# Variants of a minibinder against YesU

The target is the uncharacterized protein YesU from Bacillus subtilis.

Target sequence: MYKEGACLYRNPLRSKSDVKDWRMEGGGQISFDDHSLHLSHVQDEAHFVFWCPETFPDGIIVTWDFSPIEQPGLCMLFFAAAGIRGEDLFDPSLRKRTGTYPEYHSGDINALHLSYFRRKYAEERAFRTCNLRKSRGFHLAAMGADPLPSPDDADSPYRMKLIKDKGYVHFSINGLPILEWMDDGSTYGPVLTKGKIGFRQMAPMKAVYRDFAVHQAVRR

Starting binder sequence: SLKRLLRITRRAAKKGGVSLSDAEVRYLALKLYKTFGSPPDPDQKLIDNIVYNKVMMFAYQRDGGVFD

Predicted starting complex, target first:
Amino acid sequence: MYKEGACLYRNPLRSKSDVKDWRMEGGGQISFDDHSLHLSHVQDEAHFVFWCPETFPDGIIVTWDFSPIEQPGLCMLFFAAAGIRGEDLFDPSLRKRTGTYPEYHSGDINALHLSYFRRKYAEERAFRTCNLRKSRGFHLAAMGADPLPSPDDADSPYRMKLIKDKGYVHFSINGLPILEWMDDGSTYGPVLTKGKIGFRQMAPMKAVYRDFAVHQAVRR
Amino acid sequence: SLKRLLRITRRAAKKGGVSLSDAEVRYLALKLYKTFGSPPDPDQKLIDNIVYNKVMMFAYQRDGGVFD
Repeated sequence: MYKEGACLYRNPLRSKSDVKDWRMEGGGQISFDDHSLHLSHVQDEAHFVFWCPETFPDGIIVTWDFSPIEQPGLCMLFFAAAGIRGEDLFDPSLRKRTGTYPEYHSGDINALHLSYFRRKYAEERAFRTCNLRKSRGFHLAAMGADPLPSPDDADSPYRMKLIKDKGYVHFSINGLPILEWMDDGSTYGPVLTKGKIGFRQMAPMKAVYRDFAVHQAVRR
Repeated sequence: SLKRLLRITRRAAKKGGVSLSDAEVRYLALKLYKTFGSPPDPDQKLIDNIVYNKVMMFAYQRDGGVFD
């Protein structure tokens, strides 16, 4: 059980100035409408990761408002992302990244990555999950049932909440628990600690984001 | 309530075209009840989707499916 402690970073995502130092990797397109960040794509198959420039410590609670606008596609949150030798994620010695997923799970960085809102094909009867993976190595750490409706049925926005404290990971949507994991620090290598946070989308979906914040996680 | 989650679980199985025994329904509904209790009205769509997807995940794994 956790509560929010000190605010480490807060970004309302209302205007271009709020993200002027954020880094786009891949073919994402940024726009603002109704004081909200819209993430889309410059062309078909233009997948991307849009990084907050801050490096965050371990022991955090990450919150954001998410509104699905168009499907098909998939969303992810990358967190605890850094070079495999401890480099800052933006260190120029790391290979350039282009939004292509293997660069993030099988390249020269470690990261935790949480997928949600998986809507690959309109006619697909696939059950829908949120997946937590640990990279480098593309390890499937945990799964949960994806609660999000299609964009046409959405009562947006949805309040996304991620807790990361040492080996512990917990994800909820509108306060509903979705997945949980305890990293033992051995099966899939050492526990990841400090790193950056980024929003990934798989084209051609479009989504709206607001009120991104990172607080210290305080255990009760 | 557990009674409501039992009904929602059976409805999800029927919607998904998967067969669950009474024991499987009770198992899933009890796990969901421990997680949610009585879902609030604004979140009913989300609860229904969670139940549906958990039922489908359970049936997939029971029938030899592998998560990747």

All structures and binding effects here come from computed models of the complex, not from measurements.

## D43T

Q: The binder's loop residue Asp43 grazes the target's Asn174 and Leu176. Is the D43T variant a stronger binder than the starting baseline?

A: No, it is predicted to be weaker, so the baseline stays. Thr43 rests against Leu176, but that contact may not make up for losing the carboxylate.

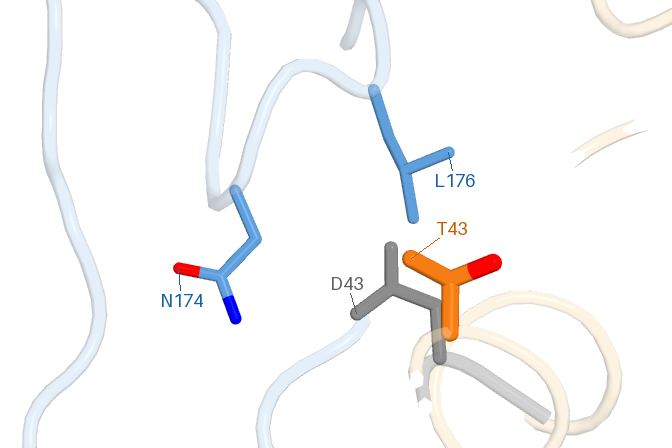
D43T near Asn174 and Leu176, with the old side chain gray, the new one orange and target residues blue. The close-ups each come from a single predicted structure, whose polar contacts are dashed; some don't hold up in repeat predictions, and the text doesn't count them.

## I47L and D68N

Q: Ile47, in binder helix 3, lies against target Leu176, while the backbone of the binder's terminal Asp68 hydrogen-bonds to target Arg133. How is binding affected by I47L with D68N?

A: Positively in the prediction, though only slightly, and this becomes the baseline. Leu47 only brushes Leu176, and Asn68 keeps the backbone bond. Binder Leu46 loses touch with target Leu176, as does binder Asn53 with target Arg128. These contacts do not explain the gain, and neither replacement can be credited alone.

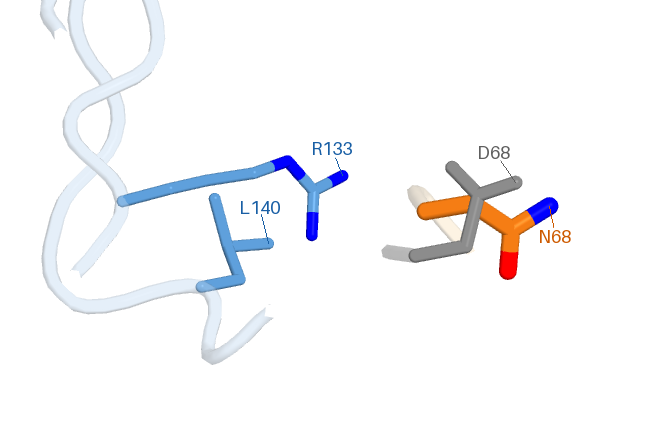
D68N beside target Arg133 and Leu140.

## K45H and N49V

Q: In binder helix 3, Lys45 forms a salt bridge with target Asp155 and hydrogen-bonds to the backbone of target Asp153. Binder Asn49 sits against target Pro147 and bonds to its backbone. Would ordering K45H with N49V give us a better binder?

A: No, a far worse one is expected, and the baseline stands. The binder has no reliable modelled placement. Losing these polar anchors is a plausible cause, though the replacements' effects cannot be separated.

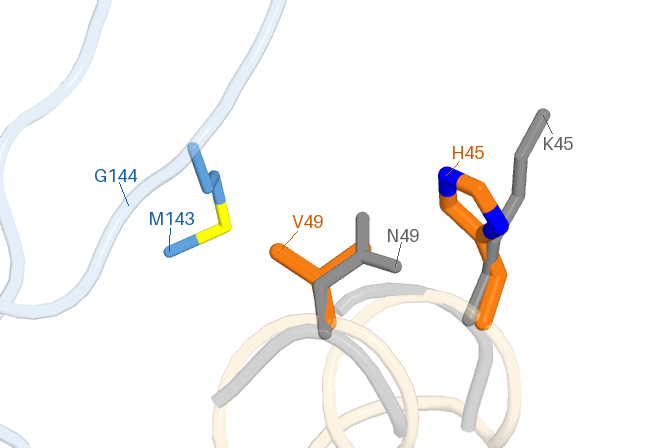
N49V and K45H, with the old binder overlaid on the new pose, near target Met143 and Gly144.

## N49L

Q: Consider binder Asn49 alone, with its hydrogen bond to target Pro147. Is binding preserved in the N49L variant?

A: No, predicted binding is reduced, so Asn49 stays. Leu49 meets the target's Pro147 and Pro149, but its side chain cannot hydrogen-bond. Although contacts shift elsewhere too, this suggests that the bond is worth more than added nonpolar surface.

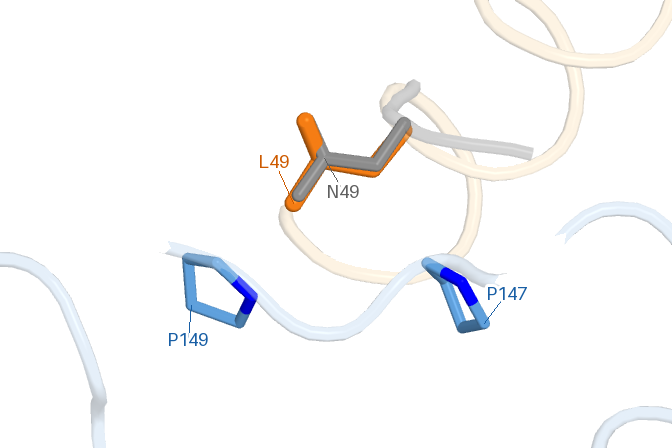
N49L beside target Pro147 and Pro149.

## D43N

Q: In the current baseline, binder Asp43 hydrogen-bonds to target Asn174. Is D43N favorable or unfavorable for binding?

A: Unfavorable, as modelled, and Asp43 remains. Asn43 bonds to the backbone of Asn174 and leans on target Leu176, while other contacts come and go. Both threonine and asparagine remove a negative charge here, so that charge may matter.

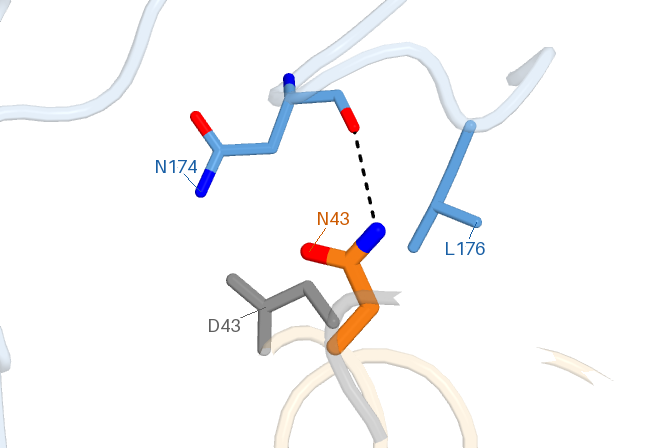
D43N with target Asn174 and Leu176.

## F36I

Q: Phe36, in binder helix 2, rests on the target's Leu176 and Pro177. Tighter or looser binding after F36I?

A: Tighter, by prediction, and Ile36 enters the baseline. The smaller, branched side chain only skims those residues, so the contacts offer no clear reason for the improvement.

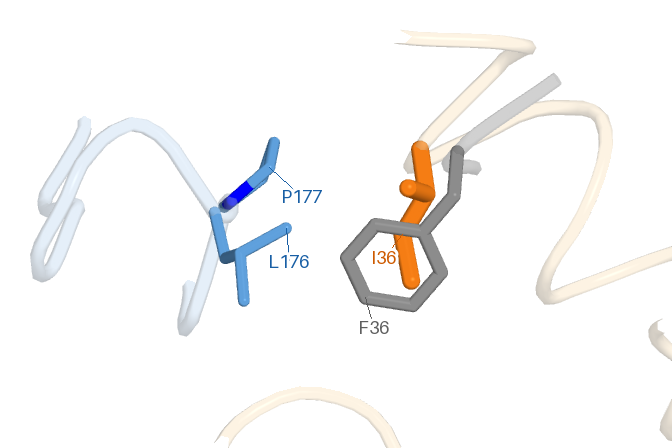
F36I beside target Leu176 and Pro177.

## L46W

Q: Leu46, in binder helix 3, nestles among the target's Pro147, Tyr158 and Asn174. Is the L46W variant a stronger binder than the baseline?

A: No, it is predicted to be far weaker and is set aside. The model finds no convincing arrangement for the complex. Tryptophan's double ring is probably too large for the space leucine occupies.

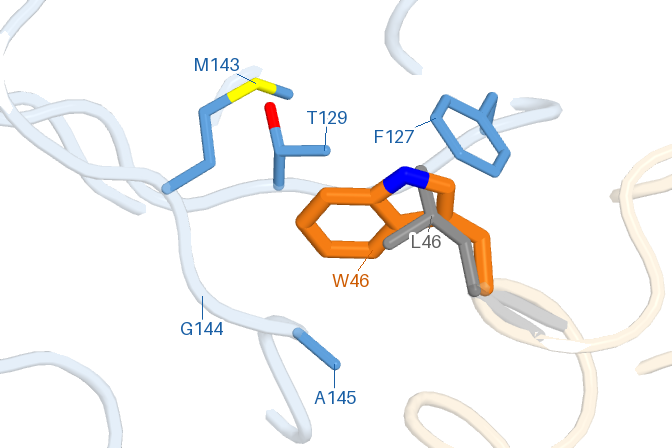
L46W, with the old binder overlaid on the new pose, near target Phe127, Thr129 and Met143.

## L46Y and N68W

Q: Binder Leu46 still occupies that niche, while binder Asn68 lightly touches the target's Glu123, Asn131, Arg133 and Leu140. How is binding affected by L46Y with N68W?

A: Negatively, by a large computed margin, and neither is kept. The binder's position is again uncertain. Crowding at position 46 would fit both this variant and L46W, although Trp68 may contribute.

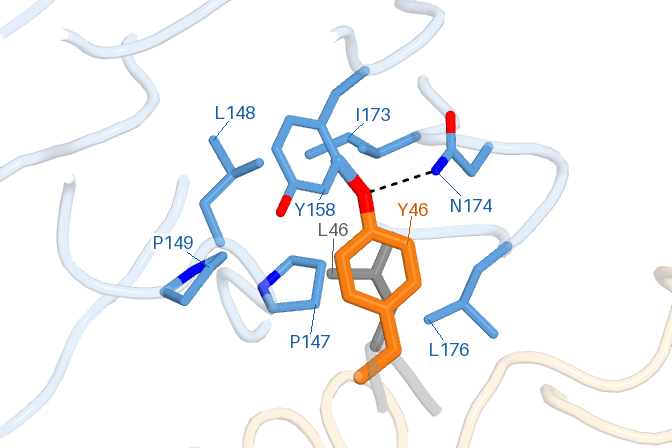
L46Y among target residues including Pro147, Tyr158, Asn174 and Leu176.

## S19K and S38D

Q: The binder's loop residues Ser19 and Ser38 make no lasting contact with the target. Would ordering S19K with S38D give us a better binder?

A: No, an equivalent one is expected, so the baseline is unchanged. Neither Lys19 nor Asp38 engages the target consistently, which probably explains why the new charges matter little.

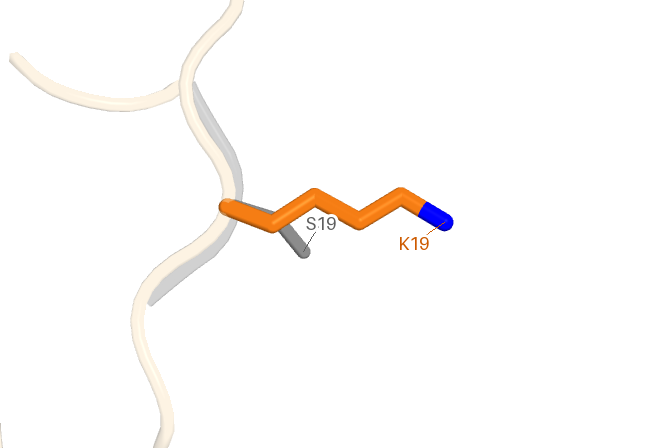
S19K, with no target residue near enough to draw.

## F67L

Q: Phe67, in the binder's tail, lies against the target's Phe127 and Met143. Is binding preserved in the F67L variant?

A: Preserved and slightly improved in the model, so Leu67 is carried forward. It keeps both partners, and the backbone of binder Asn68 gains hydrogen bonds to the target's Arg118 and Asn131. A smaller hydrophobic side chain may let the tail settle more comfortably.

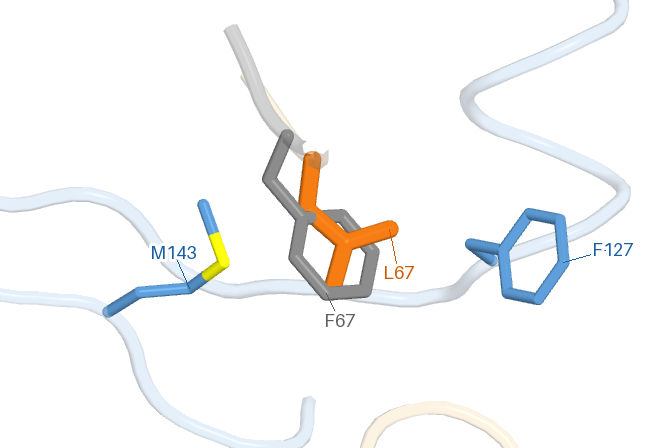
F67L beside target Phe127 and Met143.

## P39I and Y60H

Q: The binder's loop residue Pro39 has no regular target partner, and Tyr60, in its helix 3, rests on target Phe127. Is P39I with Y60H favorable or unfavorable?

A: Favorable for predicted binding, and both join the baseline. Ile39 reaches the target's Leu176 and Pro177, while His60 stays against Phe127. The added hydrophobic contact could explain the gain, but neither replacement is tested alone.

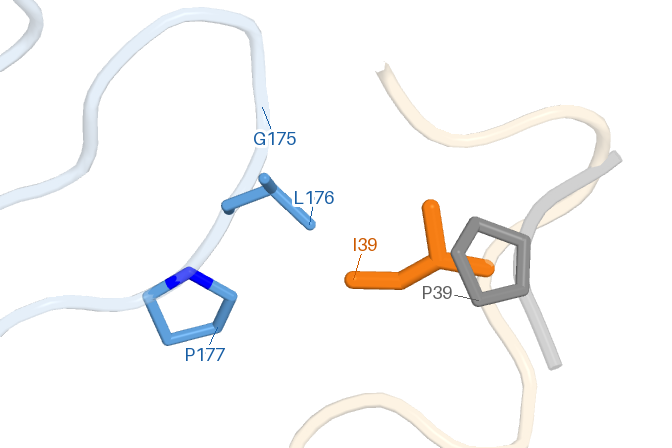
P39I near target Gly175, Leu176 and Pro177.

## I36Y

Q: Binder Ile36 makes only glancing contact with the target's Leu176 and Pro177. Tighter or looser binding after I36Y?

A: Slightly tighter, as computed, making this the baseline. Tyr36 lies against both residues and hydrogen-bonds to the backbone of Pro177, which binder Thr35 now also contacts. Since phenylalanine fares worse than isoleucine in an earlier baseline, tyrosine's advantage may come from its hydroxyl more than its ring.

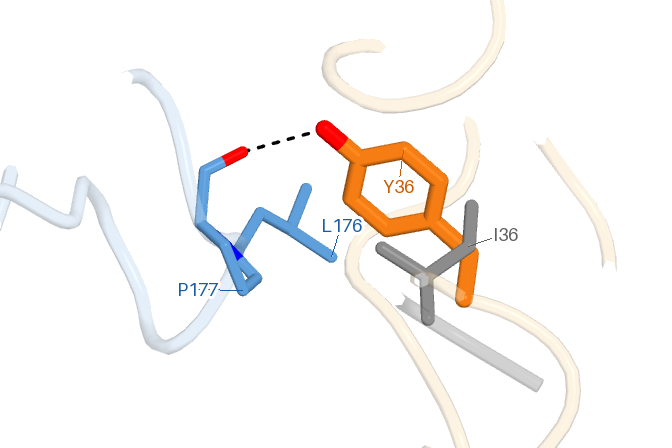
I36Y beside target Leu176 and Pro177.

## L47M

Q: Leu47, in binder helix 3, just brushes target Leu176. Is the L47M variant a stronger binder than the baseline?

A: No, it is predicted to be equivalent, and Leu47 stays. Met47 touches Leu176 just as lightly. Binder Leu46 gains contact with Leu176, while binder Ile50 loses target Ile178. Swapping similar nonpolar side chains at the interface's edge seems to change little.

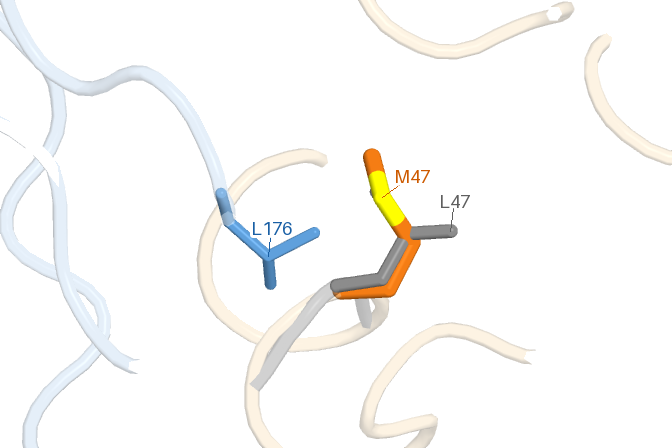
L47M near target Leu176.

## M57Y

Q: Met57, in binder helix 3, lies across the target's Thr129, Met143 and Ala145. How is binding affected by M57Y?

A: It isn't, really, according to the prediction, so Met57 remains. Tyr57 contacts the target's Phe127, Thr129 and Ala145 and hydrogen-bonds to the target backbone at Arg128 and Thr129. However, binder Leu67 loses Phe127 and Met143, and binder Asn68 loses its bond to target Arg118. The gains and losses may cancel.

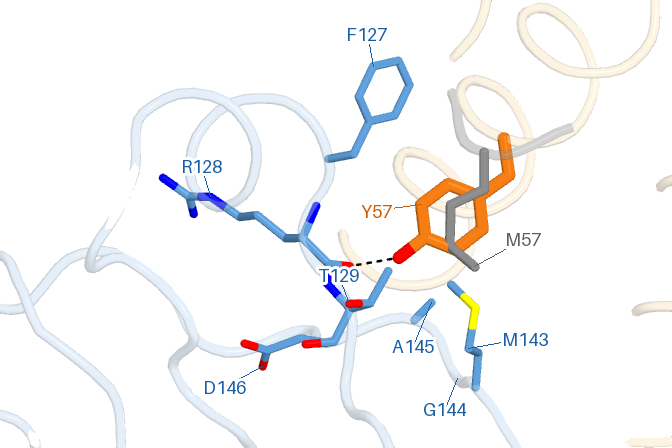
M57Y among target residues including Phe127, Arg128, Thr129 and Ala145.

## L47E and L67M

Q: Binder Leu47 grazes target Leu176, and binder Leu67 sits against the target's Phe127 and Met143. Would ordering L47E with L67M give us a better binder?

A: No, a worse one is expected, and the baseline holds. Glu47 and Met67 keep the same partners. Binder Asn68 loses its bond to target Arg118, though the binder's Leu46 and Asn53 regain contacts. A charge beside nonpolar Leu176 or a shifted tail could be responsible, but this variant cannot distinguish them.

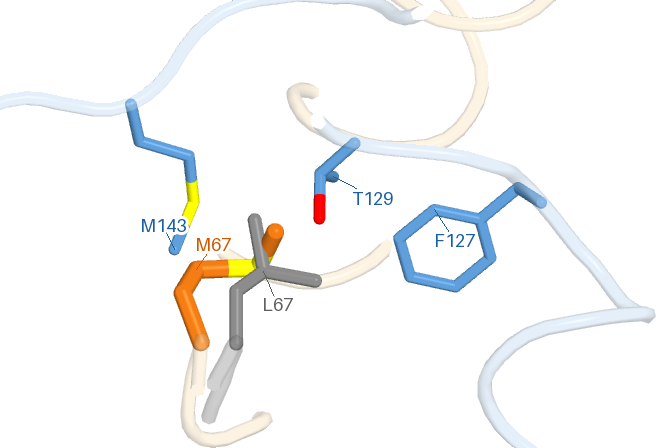
L67M near target Phe127, Thr129 and Met143.

## The resulting design

The best design in the series carries F36Y, P39I, I47L, Y60H, F67L and D68N. It is predicted to bind far better than the start, with a confidently modelled interface.

Final binder sequence: SLKRLLRITRRAAKKGGVSLSDAEVRYLALKLYKTYGSIPDPDQKLLDNIVYNKVMMFAHQRDGGVLN

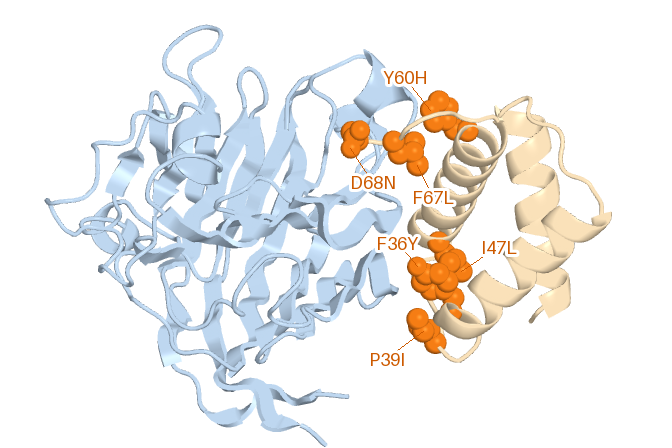
The final complex, with the target pale blue, the binder pale orange and side chains that differ from the start as orange spheres.

## What YesU asks of a binder

The predictions favor an interface built around binder helix 3. Its Leu46 and Ile50 supply medium-sized hydrophobic side chains around target Pro147, while its Lys45, Asn49 and Asn53 hydrogen-bond to the target backbone. Lys45 also pairs with target Asp155. Further along the helix, methionine or tyrosine serves at position 57.

On one flank, the models favor covering the target's Leu176 and Pro177 with the binder's Tyr36, which adds a hydrogen bond, and nonpolar Ile39. On the other, the binder's His60 and Leu67 meet target Phe127. Ile39 and His60 are supported only as a pair.

The predictions argue against bulky aromatics at binder position 46, against neutralizing binder Asp43, and against trading the hydrogen bond of binder Asn49 for a purely hydrophobic side chain.